# Mutational analysis of a minibinder against a sigma-70 region 2 domain

The target was an RNA polymerase sigma-70 region 2 domain-containing protein from a Clostridiaceae bacterium, with the sequence: MNDYERELIKSARNGNVAAYEELIKPHQSRIYSFMFSKCGNEFEASQLTQEVFVKVFESLVSKRVSSSLICYIYRCANEISQQTGCISKEKVLIANM

The starting design was a 68-residue minibinder: DERRRRRRRLRRSLQEAGRRAEREMREELAELARSGGASPRQVRRIRRRYSFRARLIARLYQRASAQD

This is the structural model for those sequences.
């Protein structure tokens, strides 16, 4: 983690949305691809990706991120995909029955 | 109190971010048009990217407003 990223994190913790946008910009497409691999649907993948970054922002502002921000982003993505990805799969299976 | 003041600053920051996203989209579309005409596919790609930003900002604004 470099000094620029460290300053962006400080600013984002204080509610600076521009700093937050800079922090998440390099990760958006990778998180989207992960979600798409789970649900196979552009709309759902976009919605799940947004949920990840909403949760990350709220955790940052509440100062609940104690590890690397990158690690926390991926942990949130995994947790969210397990909750809604399973629901989406089950919904598709039920509809095909 | 301090929590309420922080929330107000956050809401203003989110409004600014929304206006900035709109400006950036319009500038990107204008540049695409100047560079030889925009295909519908390129226009849709740009609009989709900025639509994602706008929806994220709106969700954060909604949550910040619900804390009254």
């Amino acid at each position: 983690m470099n000094d620029y990223e460290r300053e962006l994190i400080k600013s984002a913790r204080n509610g600076n949305v521009a700093a937050y946008e800079e922090l998440i910009k390099p990760h958006q497409s990778r998180i989207y691809s992960f979600m798409f691999s789970k649900c196979g649907n552009e709309f759902e993948a976009s919605q799940l990706t947004q949920e990840v970054f909403v949760k990350v922002f709220e955790s940052l502002v509440s100062k609940r991120v104690s590890s690397s921000l990158i690690c926390y982003i991926y942990r949130c993505a995994n947790e969210i995909s397990q909750q809604t990805g399973c629901i989406s799969k089950e919904k598709v299976l039920i509809a095909n029955m | 109190d301090e929590r309420r003041r922080r929330r107000r600053r956050l809401r203003r920051s989110l409004q600014e971010a929304g206006r900035r996203a709109e400006r950036e989209m319009r500038e990107e579309l204008a540049e695409l048009a100047r560079s030889g005409g925009a295909s519908p596919r390129q226009v849709r790609r740009i609009r989709r990217r900025y639509s994602f930003r706008a929806r994220l900002i709106a969700r954060l604004y909604q949550r910040a407003s619900a804390q009254d």

The site was largely helical. Target Val17, Phe53, Val54 and Phe57 offered hydrophobic surface, alongside the Gly15–Asn16 loop, the acidic Glu21 and Glu58, and the polar Ser46, Thr49 and Gln50. The binder's first helix lay near target Val17, and its second ran along the stretch from target Ser46 to Glu58.

All structures and changes in binding described here were predicted by computation, not measured. Each trial mutated the parent sequence, meaning the best binder design up to that point, and was compared with it.

## The first helix and the surface around target Val17

The first trial, Ala17Ser, ranked worse. Both the alanine and the serine rested against target Val17, so the contacts alone did not explain the result. A hydroxyl may have been a poor match for that nonpolar neighbour, and serine also favors helices less than alanine does.

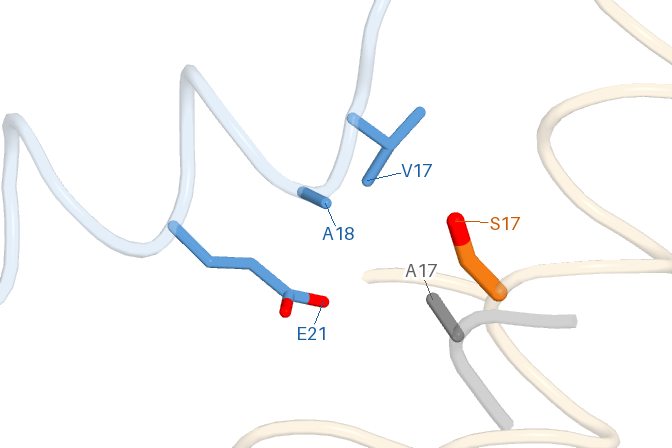
Ala17Ser beside target Val17, Ala18 and Glu21, with the old side chain in gray, the new one in orange and target residues in blue. The close-ups each come from a single predicted structure, whose polar contacts are dashed; the text counts only contacts that most of the models share.

Arg20Tyr also underperformed in silico. The first-helix arginine had formed a salt bridge with target Glu21, which a neutral aromatic ring cannot reproduce. The variant could not be placed reliably on the target, leaving the tyrosine's contacts unknown.

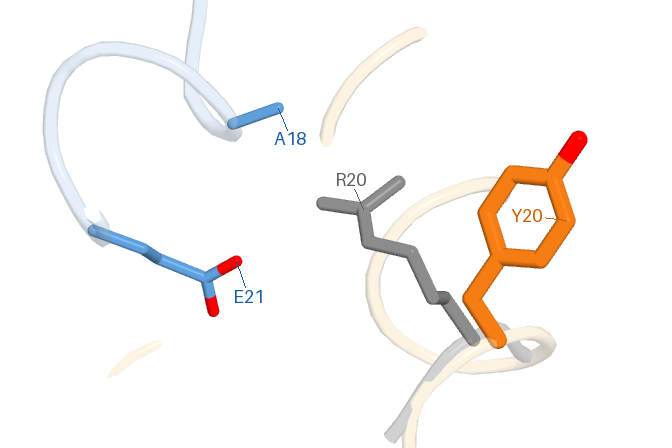
Arg20Tyr with target Ala18 and Glu21.

With Leu10Ile, predicted binding improved. The leucine had touched target Gly15 and Phe57, whereas the isoleucine lay against Phe57 and Val61, and binder Arg9 gained a hydrogen bond to the backbone of target Asn14. Branching nearer the backbone apparently suited this hydrophobic patch, and the variant became the parent sequence.

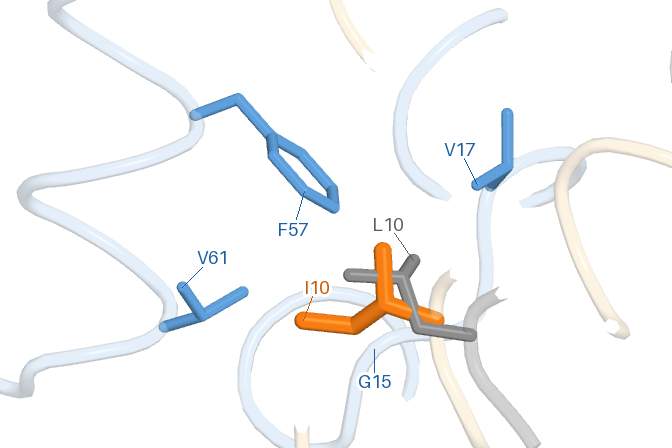
Leu10Ile among target Gly15, Val17, Phe57 and Val61.

## Contacts around target Glu21 and the Ser46–Glu58 stretch

Arg20Leu/Arg55Tyr/Leu60Gln ranked far worse and yielded no dependable pose. In the parent, Arg20 had paired with target Glu21, Arg55 had hydrogen-bonded to target Ser46, and Leu60 had covered target Val54 and Phe57. Losing the charge pair or placing an amide on hydrophobic surface could each have been costly, but the effects were not separable.

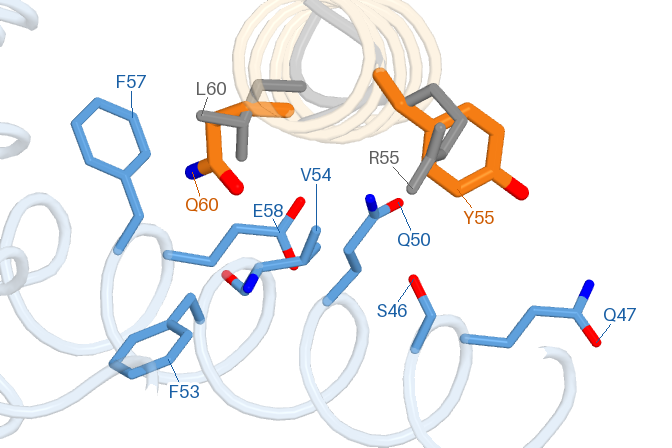
Arg55Tyr and Leu60Gln, laid onto the parent's pose, with target Ser46, Gln50, Val54 and Phe57.

Predicted binding was sharply reduced by Arg53Leu. On the second helix, Arg53 had both leaned against target Glu21 and formed a salt bridge with it. Leucine kept the contact without the charge, suggesting that this carboxylate needed a positive partner.

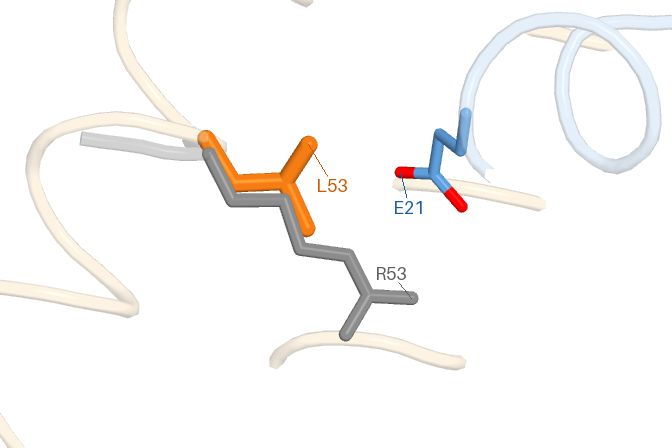
Arg53Leu next to target Glu21.

The modelled interface deteriorated with Leu56Tyr. Leucine had sat against target Phe53, while tyrosine reached toward target Ile24 and Glu21, hydrogen-bonding to the latter. Binder Arg55 also lost its bond to target Ser46, although Arg6 gained one to the backbone of target Val61. The new bonds apparently did not compensate for moving a compact hydrophobic group away from target Phe53.

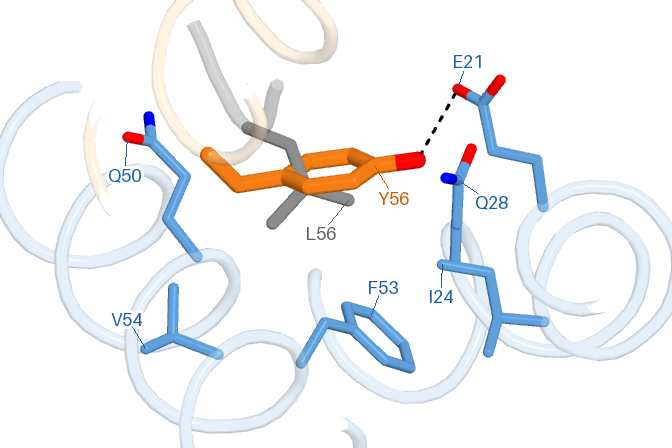
Leu56Tyr amid target Glu21, Ile24, Phe53 and Val54.

Arg8Glu/Phe52Asn/Arg55Gly left predicted binding essentially unchanged, and the parent was kept. Position 8 had no persistent target contact with either residue. Phe52 had rested on target Gln28, Thr49 and Gln50, whereas asparagine only grazed Ser46 and Gln50. Gly55 gave up the hydrogen bond to target Ser46, and binder Arg59 gained contact with target Val54. The changes could have been individually neutral or have offset one another.

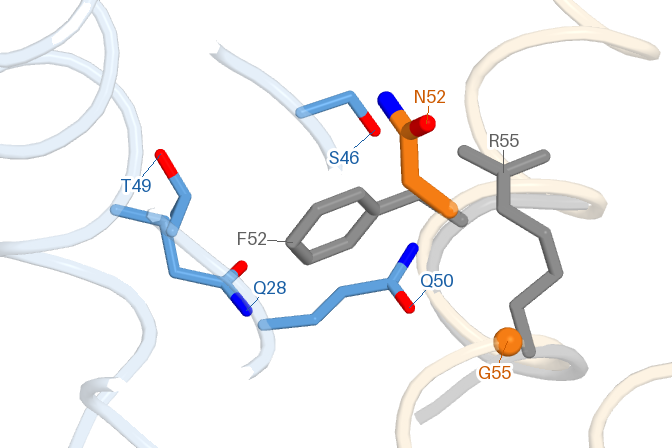
Phe52Asn and Arg55Gly near target Gln28, Ser46, Thr49 and Gln50.

Arg55Gly alone outperformed the parent in silico and was carried forward. Glycine again lost the bond to target Ser46 and merely brushed target Gln50. However, binder Arg59, one turn along, exchanged a bond to the backbone of target Gln47 for a salt bridge with target Glu51 and contact with Val54. Removing a bulky neighbour may have let it settle more favorably. By implication, the other two mutations of the preceding trial had together cancelled this benefit.

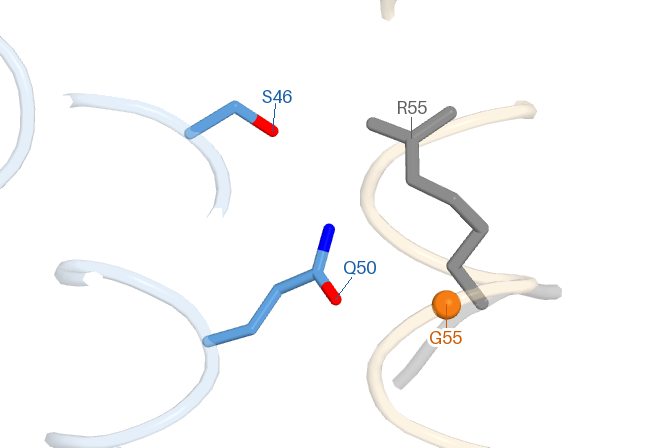
Arg55Gly with target Ser46 and Gln50.

## The target's Gly15–Asn16 loop

Ser13Thr was expected to be a much weaker binder. The first-helix serine had touched target Val17 and hydrogen-bonded to its backbone. Threonine lay against target Asn16 and Val17 without that bond. Its extra methyl group probably altered the close fit against the loop.

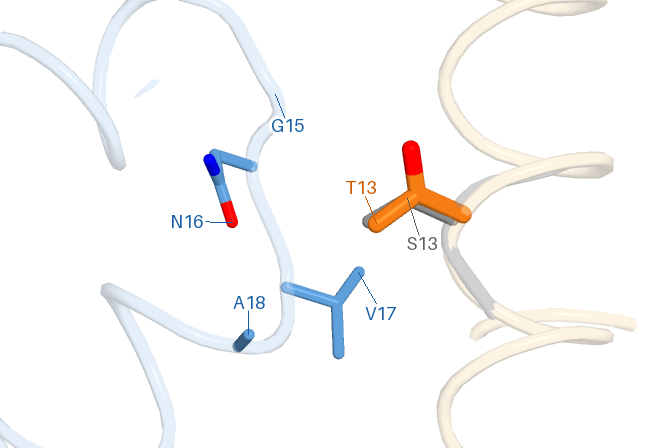
Ser13Thr beside target Gly15, Asn16, Val17 and Ala18.

## The second helix around target Gln50

Ile10Leu/Leu56Met/Arg59Asp underperformed by a wide margin in silico. The reversion at position 10 undid an earlier gain, losing contact with target Val61 and the bond from binder Arg9 to target Asn14. Met56 moved from target Phe53 and Val54 toward Tyr20 and Ile24. Asp59 still touched target Val54, but lost the arginine's hydrogen bond to Gln50 and salt bridge with Glu51, putting like charges near each other. All three mutations may have contributed.

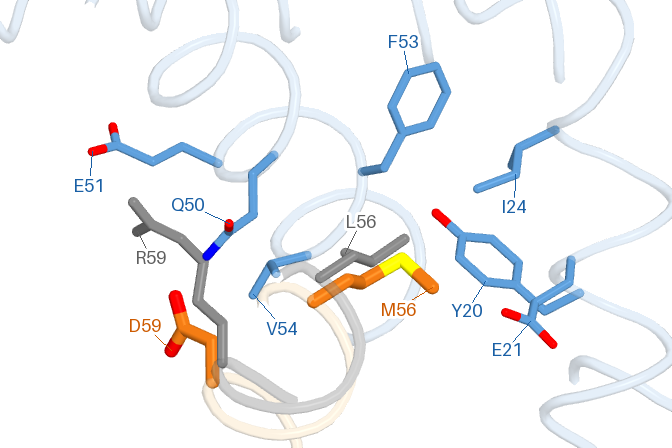
Leu56Met and Arg59Asp with target Tyr20, Ile24, Gln50, Glu51, Phe53 and Val54.

The next trial, Arg20Asn/Arg48Val/Arg59Ile, ranked worse. The three arginines had formed salt bridges with target Glu21, Glu42 and Glu51, respectively. Asn20 and Val48 made no lasting contacts, and Ile59 retained only target Val54. The backbone of binder Phe52 gained a hydrogen bond to target Gln50, but this seemingly did not offset the combined loss of charge pairing.

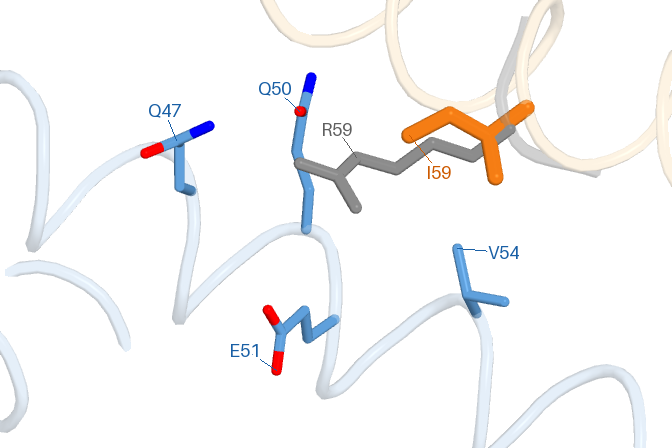
Arg59Ile facing target Gln47, Gln50, Glu51 and Val54.

The modelled interface deteriorated severely with Arg6Ala/Arg48Asn/Phe52Glu, for which no trustworthy pose emerged. In this parent, Arg6 had only skimmed target Val61, Phe52 had lightly touched target Ser46 and Gln50, and Arg48 had paired with target Glu42. Removing positive charge while adding a carboxylate may have been unfavorable near an acidic surface, though no single mutation could be blamed.

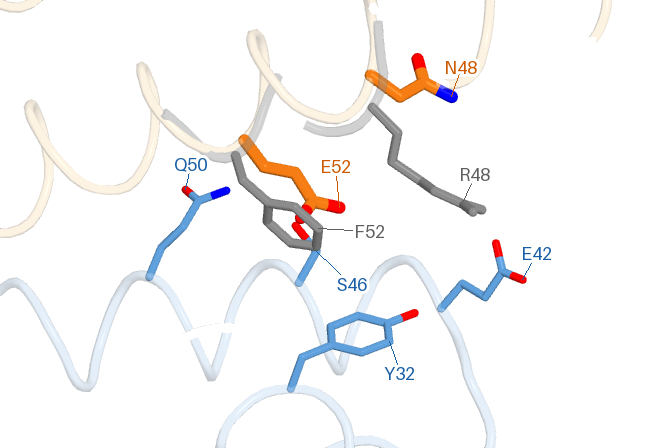
Phe52Glu and Arg48Asn, laid onto the parent's pose, with target Tyr32, Glu42, Ser46 and Gln50.

Phe52Val/Leu56Ile/Arg59Lys ranked better and became the parent sequence. Val52 nestled against target Ser46 and Thr49, where the phenylalanine had made only glancing contact. Ile56 kept target Phe53 and exchanged Val54 for Gln50. Lys59 lacked the salt bridge with target Glu51 but hydrogen-bonded to Gln47 as well as Gln50. Elsewhere, binder Arg48 met target Tyr32, and Arg6 bonded to the backbone of target Val61. The compact, branched side chains may have seated the helix better, although this trial could not apportion the gain.

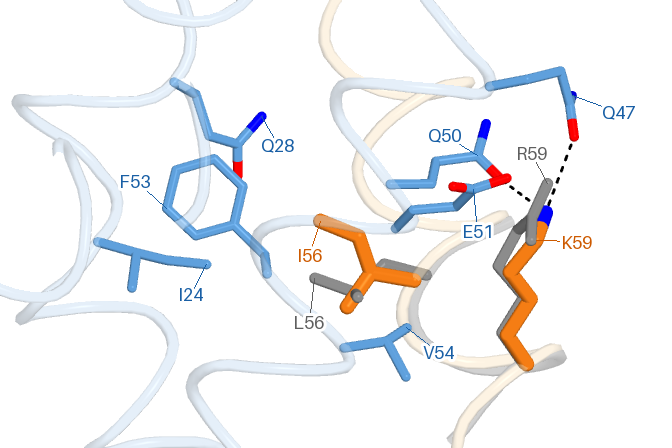
Arg59Lys and Leu56Ile with target Gln47, Gln50, Glu51, Phe53 and Val54.

The reversion Lys59Arg ranked about level with the parent, so lysine stayed. Arginine lacked the hydrogen bond to target Gln47 but preserved the bond to Gln50 and the contacts with Gln50 and Val54. Either long, basic residue therefore seemed adequate, which pointed to position 52, position 56 or both as the source of the preceding gain.

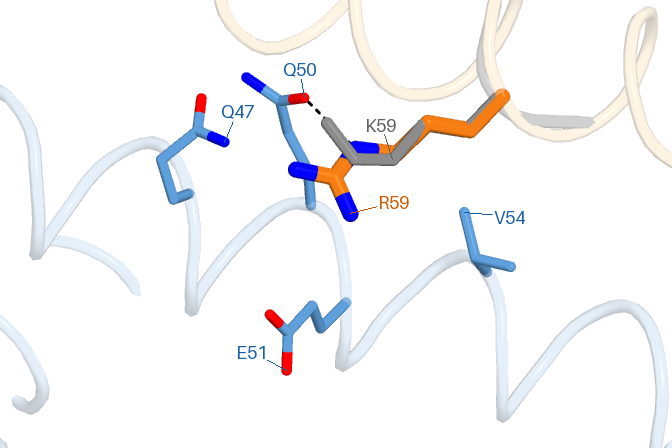
Lys59Arg with target Gln47, Gln50, Glu51 and Val54.

Ile56Glu greatly reduced predicted binding. Like isoleucine, glutamate touched target Gln50 and Phe53, and it added a hydrogen bond to target Gln28, while binder Arg53 lost its close packing against target Glu21. Burying a carboxylate beside an aromatic ring probably cost more than the bond returned. As with tyrosine, a new polar contact at position 56 did not translate into a better design.

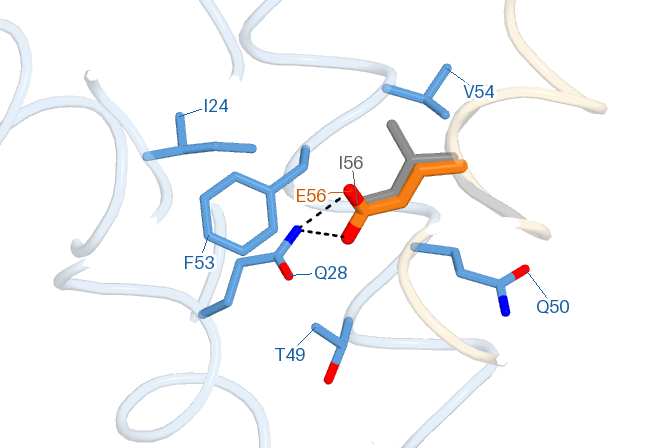
Ile56Glu among target Ile24, Gln28, Gln50 and Phe53.

## Side chains flanking target Val17 and Phe53

Ser13Thr/Gln15Pro/Ile56Val was expected to be a weaker binder. This time Thr13 hydrogen-bonded to the backbones of target Gly15 and Val17, but its packing shifted from Val17 to Asn16. Threonine's drawback thus seemed to involve fit, and not simply a missing bond. Neither residue at binder position 15 engaged the target, although proline can distort a helix, and Val56 kept the isoleucine's partners. Binder Arg20 also lost its salt bridge with target Glu21. The individual contributions remained unresolved.

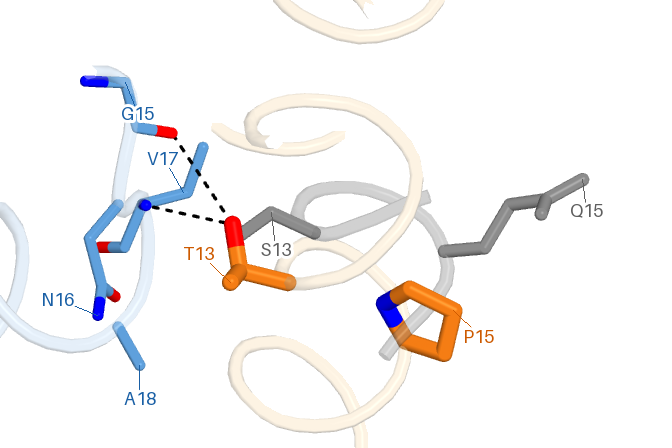
Ser13Thr and Gln15Pro near target Gly15, Asn16, Val17 and Ala18.

Leu14Ala made no appreciable difference to predicted binding and was not adopted. Alanine still reached target Val17, suggesting that leucine's bulk was dispensable. Binder Ser13 gained contacts with target Gly15 and Asn16, and binder Ala17 with target Ala18, while Arg20 lost its salt bridge with target Glu21. That bridge could apparently be traded for other contacts, so its loss may not fully explain the earlier results at position 20.

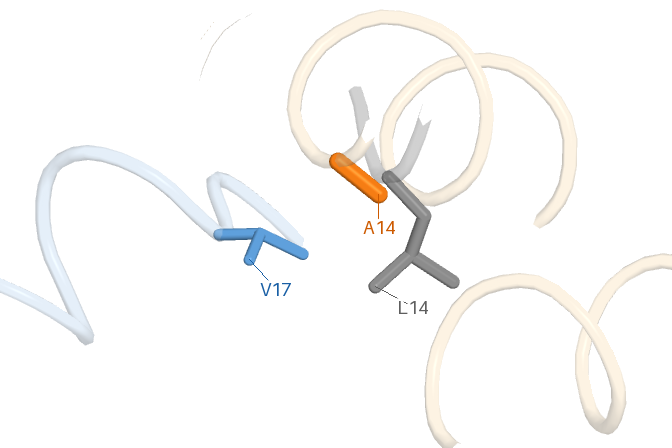
Leu14Ala against target Val17.

## What the target favors in a binder

The best design combined Leu10Ile, Phe52Val, Arg55Gly, Leu56Ile and Arg59Lys. It ranked far better than the starting design, and its interface was predicted with confidence. Its sequence was: DERRRRRRRIRRSLQEAGRRAEREMREELAELARSGGASPRQVRRIRRRYSVRAGIIAKLYQRASAQD

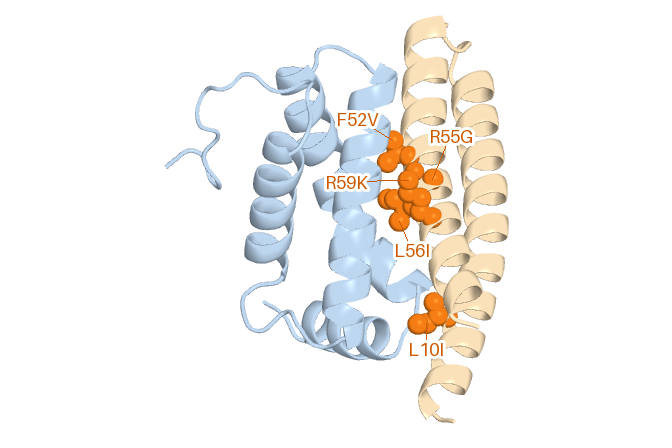
The final complex, with the target in pale blue, the binder in pale orange and the side chains that differ from the start as orange spheres.

On the first helix, the predictions favored isoleucine at position 10 against target Phe57, serine at 13 against the backbone of target Val17, and alanine at 17. Position 14 accepted leucine or alanine. Arginine was preferred at 20, near target Glu21, although its salt bridge was not indispensable.

On the second helix, they favored arginine at 53 opposite target Glu21, a compact aliphatic residue at 56 against target Phe53, and lysine or arginine at 59 beside target Gln50. Glycine outranked arginine at 55, and Val52 suited target Ser46 and Thr49, though it was never tested alone. Binder Leu60 covered target Val54 and Phe57, and Arg63 paired with target Glu58, but neither was varied in isolation.

The changes to avoid, according to the predictions, were serine at 17, threonine at 13, tyrosine at 20, loss of the positive charge at 53, and tyrosine or glutamate at 56. Acidic residues at 52 and 59 were also suspect, though tested only in combinations. Overall, the models favored close hydrophobic fit bordered by basic side chains, and an added hydrogen bond did not make up for disturbing that fit.